The target is a Sel1 repeat family protein from Pseudomonadota, or possibly one domain of it. Its binding site spans several helices and their connecting loops.

Target sequence: MVDTDALFRIGDAAEEAGDFGLALRSFERGAALGSPECLTRLAYLYDVGVGVEVDKDLAMALYQRAWRRNGSVVAAQNIAILYHEVGRYREMFRWYQRAARNGDGSAQLDLAKCYLDGLGVRKDIQLAVRALAIAEGSIYITEYERDEALALVEMLKPRLI

The starting binder, a 120-residue nanobody: QVQLVESGGGLVQAGGSLRLSCAASGSNFIFSYMGWYRQAPGKQREVVATSSINFTKYYADSVKGRFTISRDNDKNTVDLQMNNLKPEDTADYYCRAGPKRDKRHRPSYWGQGTQVTVSS

Structure prediction before any mutation:
């Protein structure tokens, strides 16, 4: 009996324990069965070269499969990073937008940085502040990302008209 | 158990340079976030520079153009090159790192800090 949730849990625990062979095999089996969670974790192993040599093309394909399955914000976020790595900033910005539309507060912080630096989009301090407010209020954001959003709001306050 | 160890602090003349380094140990994963914070006496801790996998870099306005953050994901290290140092850069400097965000709560980590003193 093959349970993709069980394969994900086995792979996740193996990765934390440093058993990258077991992690890879477990995520591969779950990905072959269409698990979006296993697809994103397998993509990550190829993206950063954990237990395998780096393969950015395979990572991109796996992230896109996960996105097509359930609109994974993790997949969308990592696709944006892959576009950033090759200087395709317009595509990066669009993928952060997709993650943000699916409720990703971390993506709102990333959008704010894009607006502040004019990266993939025209500079716009007001849109940056709006994105930071959404990020700050999001339950789907890490503590260090919320801290950074707060710091950016404080820095930008004197520049608002 | 994850430990962050800073190095490279010290006493330097205004206009001088220092390079801070932070190395992580006790983890088998690559941090999605690494950054530098500082705290001057009697002041709140403030973010100085960050580098995340999701976005390249952020710098506080007070250090833009003078400080450069860089990271090495293979070694789980993050460095802060500080040029044209000013007395107002005097502070304890702290490294911070966090894992890739997921649906489970995961802690962020702080280093013990390294003192930077810039004499006038």
């Amino acid at each position: 009996m093959v349970d993709t949730d069980a394969l994900f849990r086995i792979g996740d625990a193996a990765e934390e324990a440093g058993d990258f062979g077991l992690a890879l095999r477990s995520f591969e089996r779950g990905a072959a069965l269409g698990s979006p969670e296993c697809l994103t974790r397998l993509a990550y192993l190829y993206d950063v070269g954990v237990g395998v040599e780096v393969d950015k093309d395979l990572a991109m394909a796996l992230y896109q499969r996960a996105w097509r399955r359930n609109g994974s914000v993790v997949a969308a976020q990592n696709i944006a990073i892959l576009y950033h790595e090759v200087g395709r900033y317009r595509e990066m910005f669009r993928w952060y937008q997709r993650a943000a539309r699916n409720g990703d507060g971390s993506a709102q912080l990333d959008l704010a940085k894009c607006y502040l630096d004019g990266l993939g989009v025209r500079k716009d301090i007001q849109l940056a502040v709006r994105a930071l407010a959404i990020a700050e209020g999001s339950i789907y954001i890490t503590e260090y990302e919320r801290d950074e959003a707060l710091a950016l709001v404080e820095m930008l306050k004197p520049r608002l008209i | 158990q994850v430990q962050l160890v800073e190095s490279g602090g010290g006493l330097v003349q205004a206009g001088g340079s220092l390079r801070l380094s932070c190395a992580a140990s006790g983890s088998n994963f690559i941090f999605s976030y690494m950054g530098w914070y500082r705290q001057a006496p009697g002041k709140q801790r403030e973010v100085v520079a960050t580098s995340s996998i999701n976005f390249t870099k952020y710098y506080a306005d007070s250090v833009k153009g003078r400080f450069t953050i860089s990271r090495d994901n293979d070694k789980n290290t993050v460095d802060l090159q500080m040029n044209n140092l000013k007395p107002e850069d005097t502070a304890d400097y702290y490294c911070r790192a966090g894992p890739k965000r997921d649906k489970r709560h995961r802690p962020s980590y702080w280093g013990q800090g390294t003192q930077v003193t810039v004499s006038s």

Every structure and binding effect here comes from computation, not measurement. Residues are numbered sequentially along each chain, not by an antibody scheme. Swaps are always in the binder, and each variant is built on and compared with the reference, the best design so far.

In CDR3, G98 grazes target Y144, P99 makes a backbone hydrogen bond to it, and P107 brushes target E143. Do G98A, P99V and P107E make a better, worse or equivalent binder?

A worse one, by prediction, so the reference stays. No reliable pose emerges; replacing glycine and prolines may disturb the loop's shape.

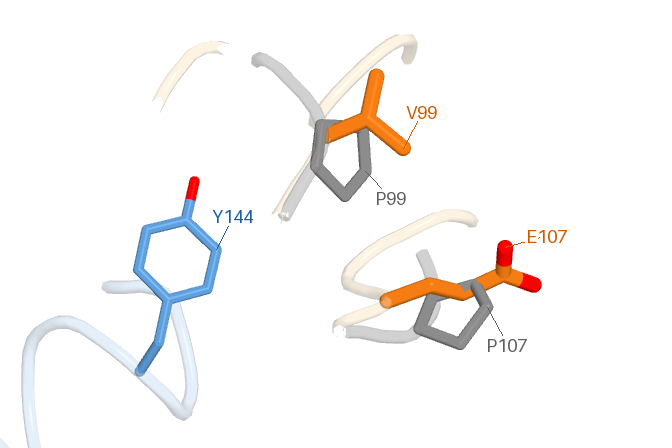
P107E and P99V with target Y144, showing old side chains in gray, new ones in orange and the target in blue. In every panel, a dashed line is a polar contact in that particular model; the text follows the consensus of the predictions, so the two can differ.

N28 in CDR1 skims target E16, A17, G18 and F20, G98 grazes target Y144, and R104 in CDR3 has no stable partner. Might the N28H, G98H, R104H variant bind more poorly?

Yes, poorer binding is expected, and it is dropped. Its placement is too uncertain for contacts to explain why.

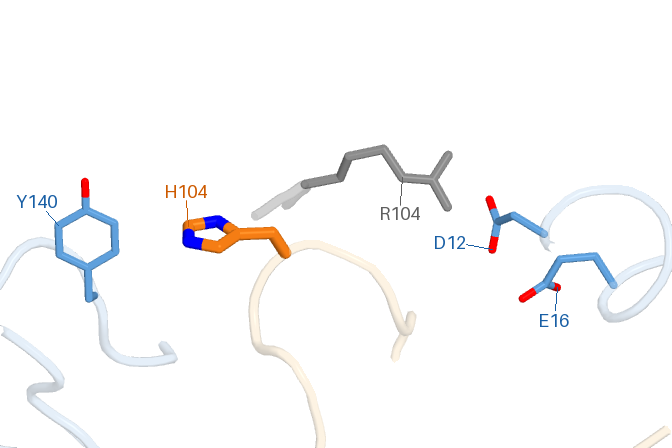
R104H with target D12, E16 and Y140.

Y33 in CDR1 rests against target Y144, which G98 only brushes. How would you characterise the effect of Y33V with G98I?

Unfavourable: predicted binding suffers, and the reference stands. There is no dependable pose, but lost aromatic packing or crowding at position 98 could be responsible.

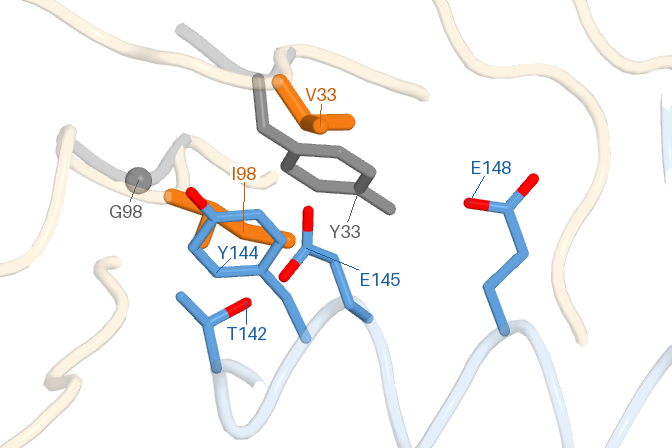
Y33V and G98I with target T142, Y144, E145 and E148.

In CDR3, R101 lightly touches target Q77, and K103 target Y140. How do R101S and K103A change binding?

They erode predicted binding and are discarded. The binder cannot be placed reliably; shedding positive charge may weaken its attraction to this acidic surface.

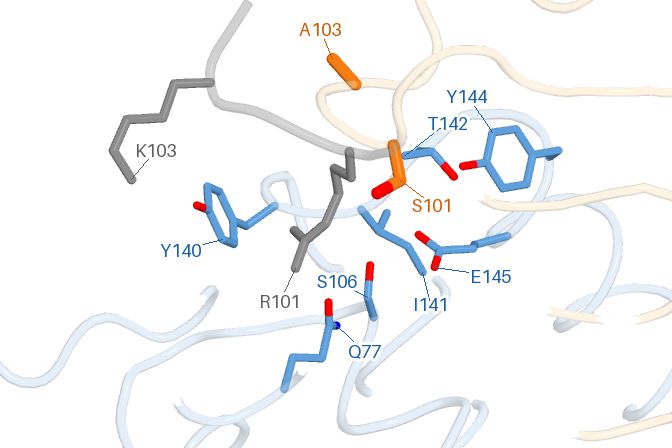
R101S and K103A with target Q77, S106, Y140 and E145.

Y33 lies against target Y144, and Y58 in CDR2 against target L152 and M155. Is the Y33T, Y58S variant better, worse or equivalent?

It is a worse binder in the model, so the reference is unchanged. The pose is unresolved, though small polar side chains plausibly cannot cover what the rings did.

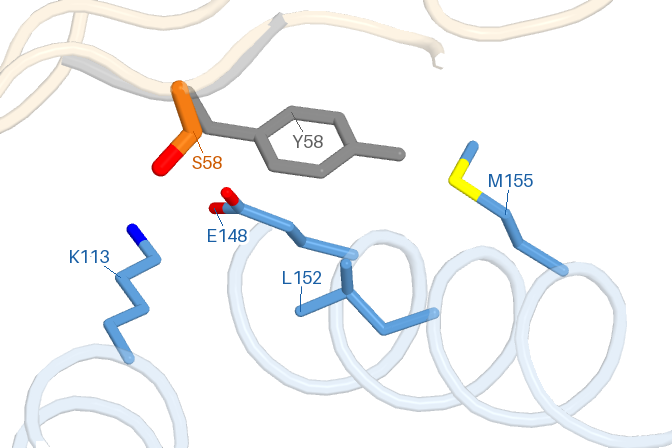
Y58S with target K113, E148, L152 and M155.

Y33 meets target Y144, N54 in CDR2 leans on target I81, and K103 skims target Y140. Might Y33K, N54I and R-for-K swap K103R weaken binding?

No; binding is predicted to improve, and this becomes the reference. The pose shifts, and binder S32 loses its hydrogen bond to target Y144. K33 keeps the packing there and forms salt bridges with target D110 and E145. I54 rests on target H84, while R103 pairs with target D12, E15 and E16, though near target R41. Better charge matching probably helps, but no swap can be credited alone.

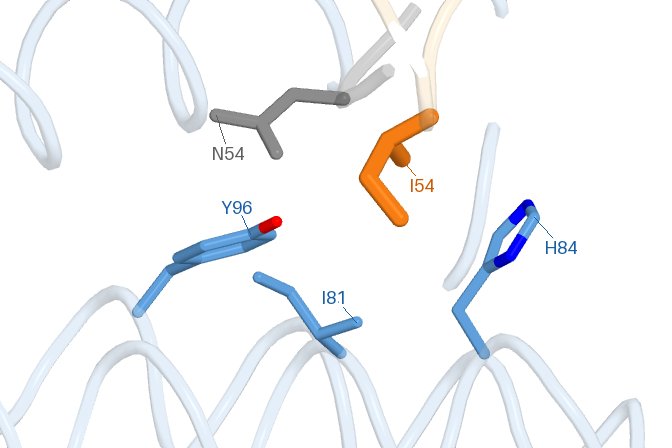
N54I with target I81, H84 and Y96.

I54 touches target H84, and neighbouring F55 nestles among target D110, K113, C114 and L119. R101 now lies across target Y44 and I81, with a salt bridge to target D47 and a hydrogen bond to target N78. What is the effect of I54T, F55M and R101K?

Strongly unfavourable: predicted binding suffers greatly, and none is kept. No trustworthy pose results. Lysine keeps arginine's charge but lacks its flat, hydrogen-bonding head, and CDR2 may lose packing too.

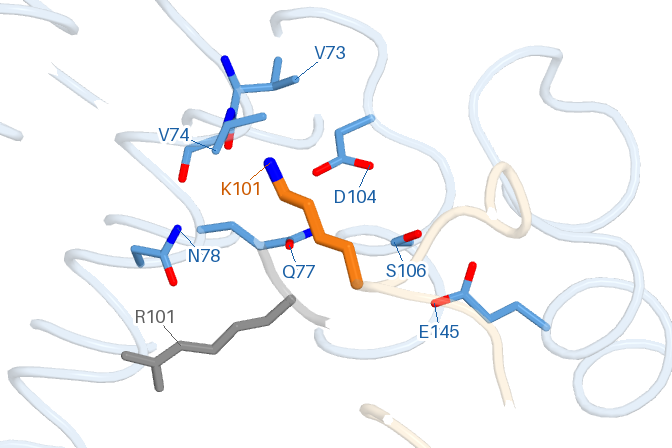
R101K with target V74, Q77, N78 and D104.

In CDR3, R101 pairs with target D47, D102 with target R41, and R103 with target D12, E15 and E16. What do R101E, D102K and R103T do to binding?

They sharply erode it in the prediction and are rejected. The pose is uncertain, but reversing or removing these charges probably breaks the salt bridges.

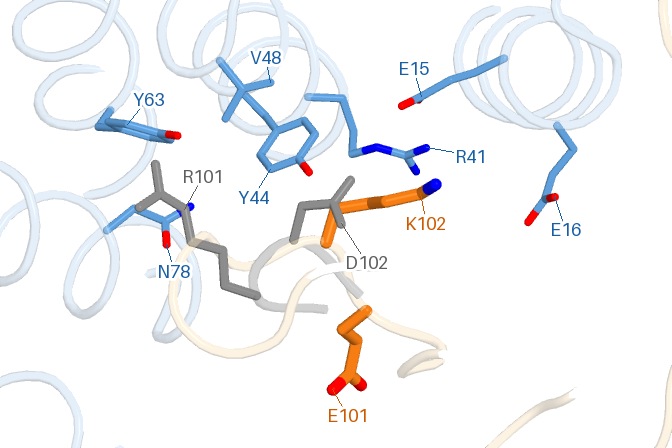
D102K and R101E with target E15, E16, R41 and Y44.

G35 in CDR1 brushes target Y144, while R96 in CDR3 packs there and pairs with target E143 and D147. Do G35D and R96K give a better, worse or equivalent binder?

A worse binder is predicted, and the reference holds. With no firm pose, one can only infer that aspartate suits this acidic patch poorly or that lysine bridges it less well.

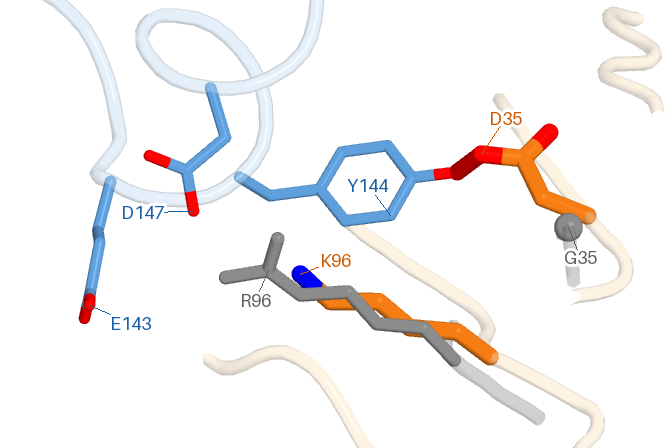
R96K and G35D with target E143, Y144 and D147.

S52 in CDR2 grazes target K113, and S108 in CDR3 rests on target Y144. D102 pairs with target R41 and touches target Y44, but sits near the like-charged target E15. Might the S52D, D102L, S108D variant bind more poorly?

No; better binding is expected, and it becomes the reference. D52 forms a salt bridge with target K113, L102 packs against target Y44 and V74, and D108 hydrogen-bonds to the backbone of target Y144. K33 trades its bridge to target E145 for one to target E148, and R96 loses its bridge to target E143. The gains apparently outweigh placing both new aspartates near target acids.

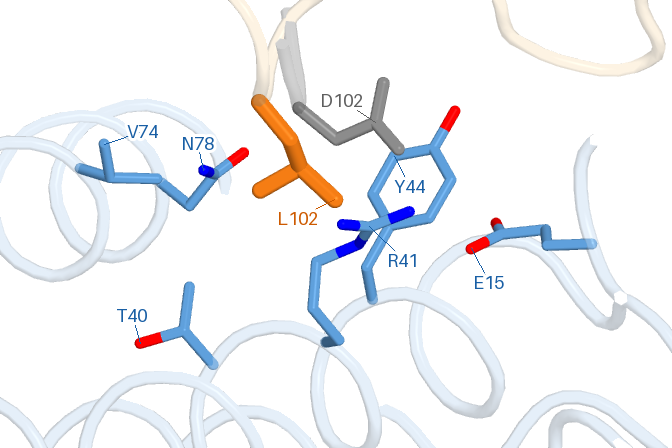
D102L with target E15, R41, Y44 and V74.

M34 in CDR1 makes a backbone hydrogen bond to target Y144, which D108 also engages, and I54 sits against target I81 and H84. How would you describe the effect of M34Y, I54W and D108Y?

Very unfavourable: modelled binding falls steeply, so the reference stays. In a shifted pose, Y34 has no lasting contact, W54 retains only target H84, and Y108 touches target Y144 without the hydrogen bond. K33 also loses its packing. The larger rings may prevent close seating.

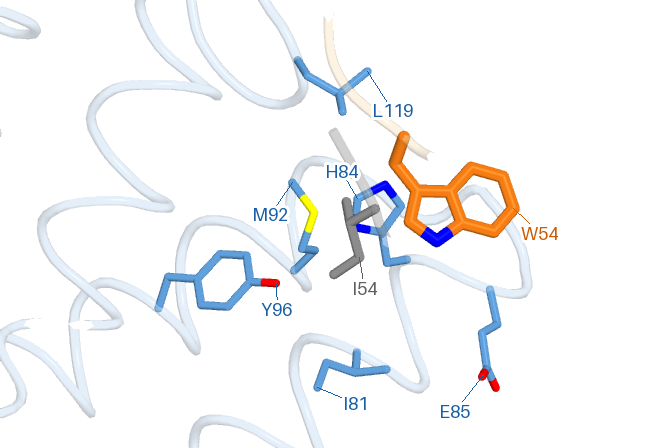
I54W with target I81, H84, E85 and M92.

G98 skims target Y144, P99 rests on target T142, and L102 on target Y44 and V74. How do G98F, P99Q and L102V alter binding?

They erode computed binding and are set aside. F98 packs against target T142, Y144 and E145, but Q99 loses touch, V102 scarcely reaches its neighbours, and M34 loses its backbone hydrogen bond. The new packing seems not to repay these losses.

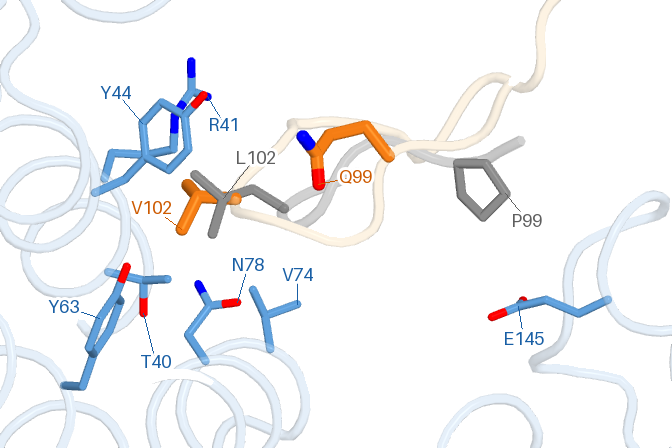
L102V and P99Q with target R41, Y44, V74 and E145.

T56 in CDR2 touches and hydrogen-bonds to target D117, Y58 covers target A151, L152 and M155, and L102 meets target Y44 and V74. Is the T56S, Y58F, L102M variant better, worse or equivalent?

It is a better binder by prediction, and the new reference. S56 keeps the hydrogen bonding and F58 the packing, while M102 also reaches target T40 and R41. R103 gains polar contacts with target D12 and E15. Methionine's flexible reach may help, and the tyrosine hydroxyl looks dispensable on a nonpolar patch.

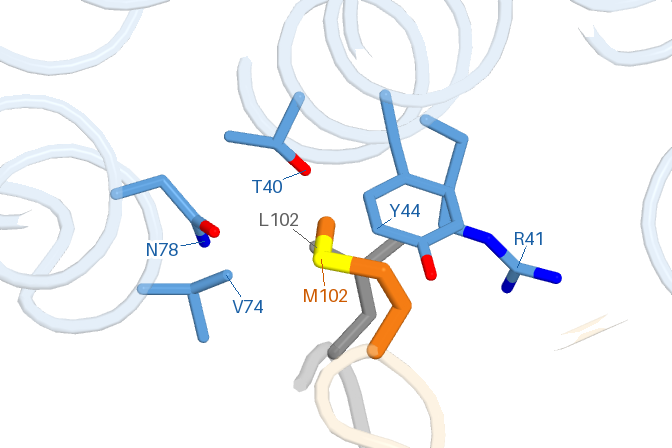
L102M with target T40, R41, Y44 and V74.

K57 in CDR2 has no regular partner, whereas R104 pairs with target D104, hydrogen-bonds to target S106 and touches target T142. Might K57P with R104P bind more poorly?

No; the prediction is for better binding, and both swaps join the reference. Neither proline holds on to the target. T50 gains packing against target E148, while R103 loses its recent gains. The contacts do not explain the improvement; loop stiffening is one possibility.

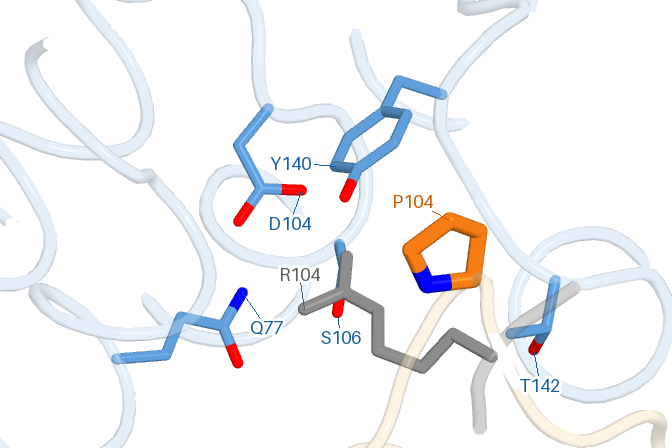
R104P with target D104, S106 and T142.

In CDR2, S51 brushes target Y144 and I53 has no persistent contact, while R101 in CDR3 engages target Y44, D47, N78 and I81. What effect do S51D, I53L and R101H have?

An unfavourable one: expected binding suffers, and the reference remains. D51 finds no partner, L53 only grazes target H84, and H101 retains just target Y44. K100 takes over the bridge to target D47, but K33 and M34 let go of target Y144. Histidine probably lacks the reach and charge to replace arginine.

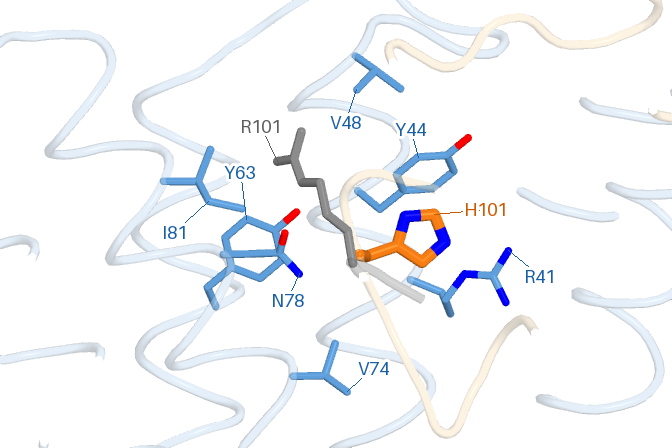
R101H with target Y44, N78 and I81.

I53 lacks a stable partner, F55 sits among target Y96, D110, K113, C114 and L119, and G98 skims target Y144. How do I53V, F55L and G98F change binding?

They severely erode predicted binding and are not kept. The pose shifts: V53 makes a backbone hydrogen bond to target H84 and F98 leans on target Y144, but L55 reaches only target K113 and L116. Leucine may underfill the ring's niche, or F98 may displace the binder.

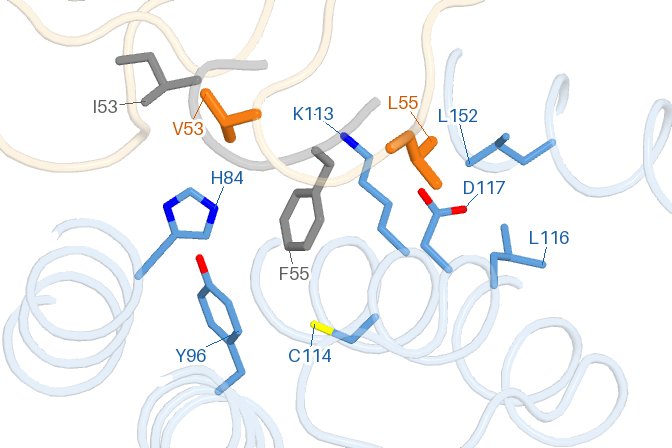
F55L and I53V with target H84, Y96, K113 and L116.

The best design carries Y33K, S52D, N54I, T56S, K57P, Y58F, D102M, K103R, R104P and S108D. It is predicted to bind far better than the start, with a confidently modelled interface.

Its sequence: QVQLVESGGGLVQAGGSLRLSCAASGSNFIFSKMGWYRQAPGKQREVVATSDIIFSPFYADSVKGRFTISRDNDKNTVDLQMNNLKPEDTADYYCRAGPKRMRPHRPDYWGQGTQVTVSS

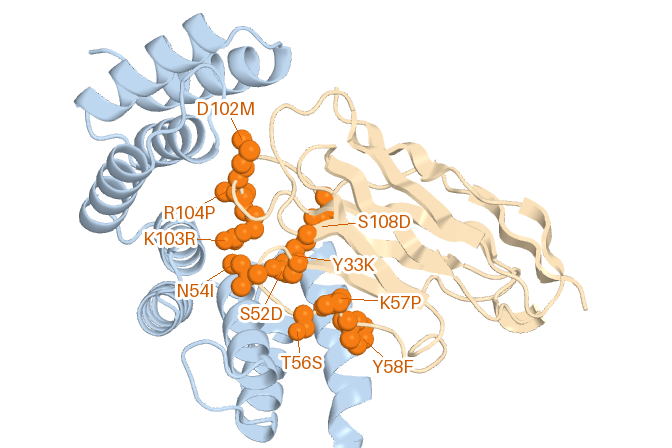
The final complex, with the target pale blue, the binder pale orange and side chains that differ from the start as orange spheres.

Because swaps always come in groups, preferences at single positions are inferences. The predictions favour positive side chains facing the target's acids: K33 at target E148, R96 at target D147, K100 at target D110 and E145, R101 at target D47, and R103 at target D104. Aspartate fits where it has a partner, as D52 does in target K113 and D108 in the backbone of target E143 and Y144.

They also favour well-sized nonpolar groups: I54 on target I81 and H84, the F55 ring beside target Y96 and L119, the F58 ring on target A151, L152 and M155, and methionine or leucine at 102 against target Y44. Backbone hydrogen bonds from M34 and G35 hold target Y144, S56 bonds to target D117, and prolines are accommodated at binder positions 57 and 104.

On the binder, the predictions argue against replacing R101 or F55, enlarging G98, shrinking residue 58 to serine, adding acids at 35 or 51, and introducing bulky rings together at 34, 54 and 108.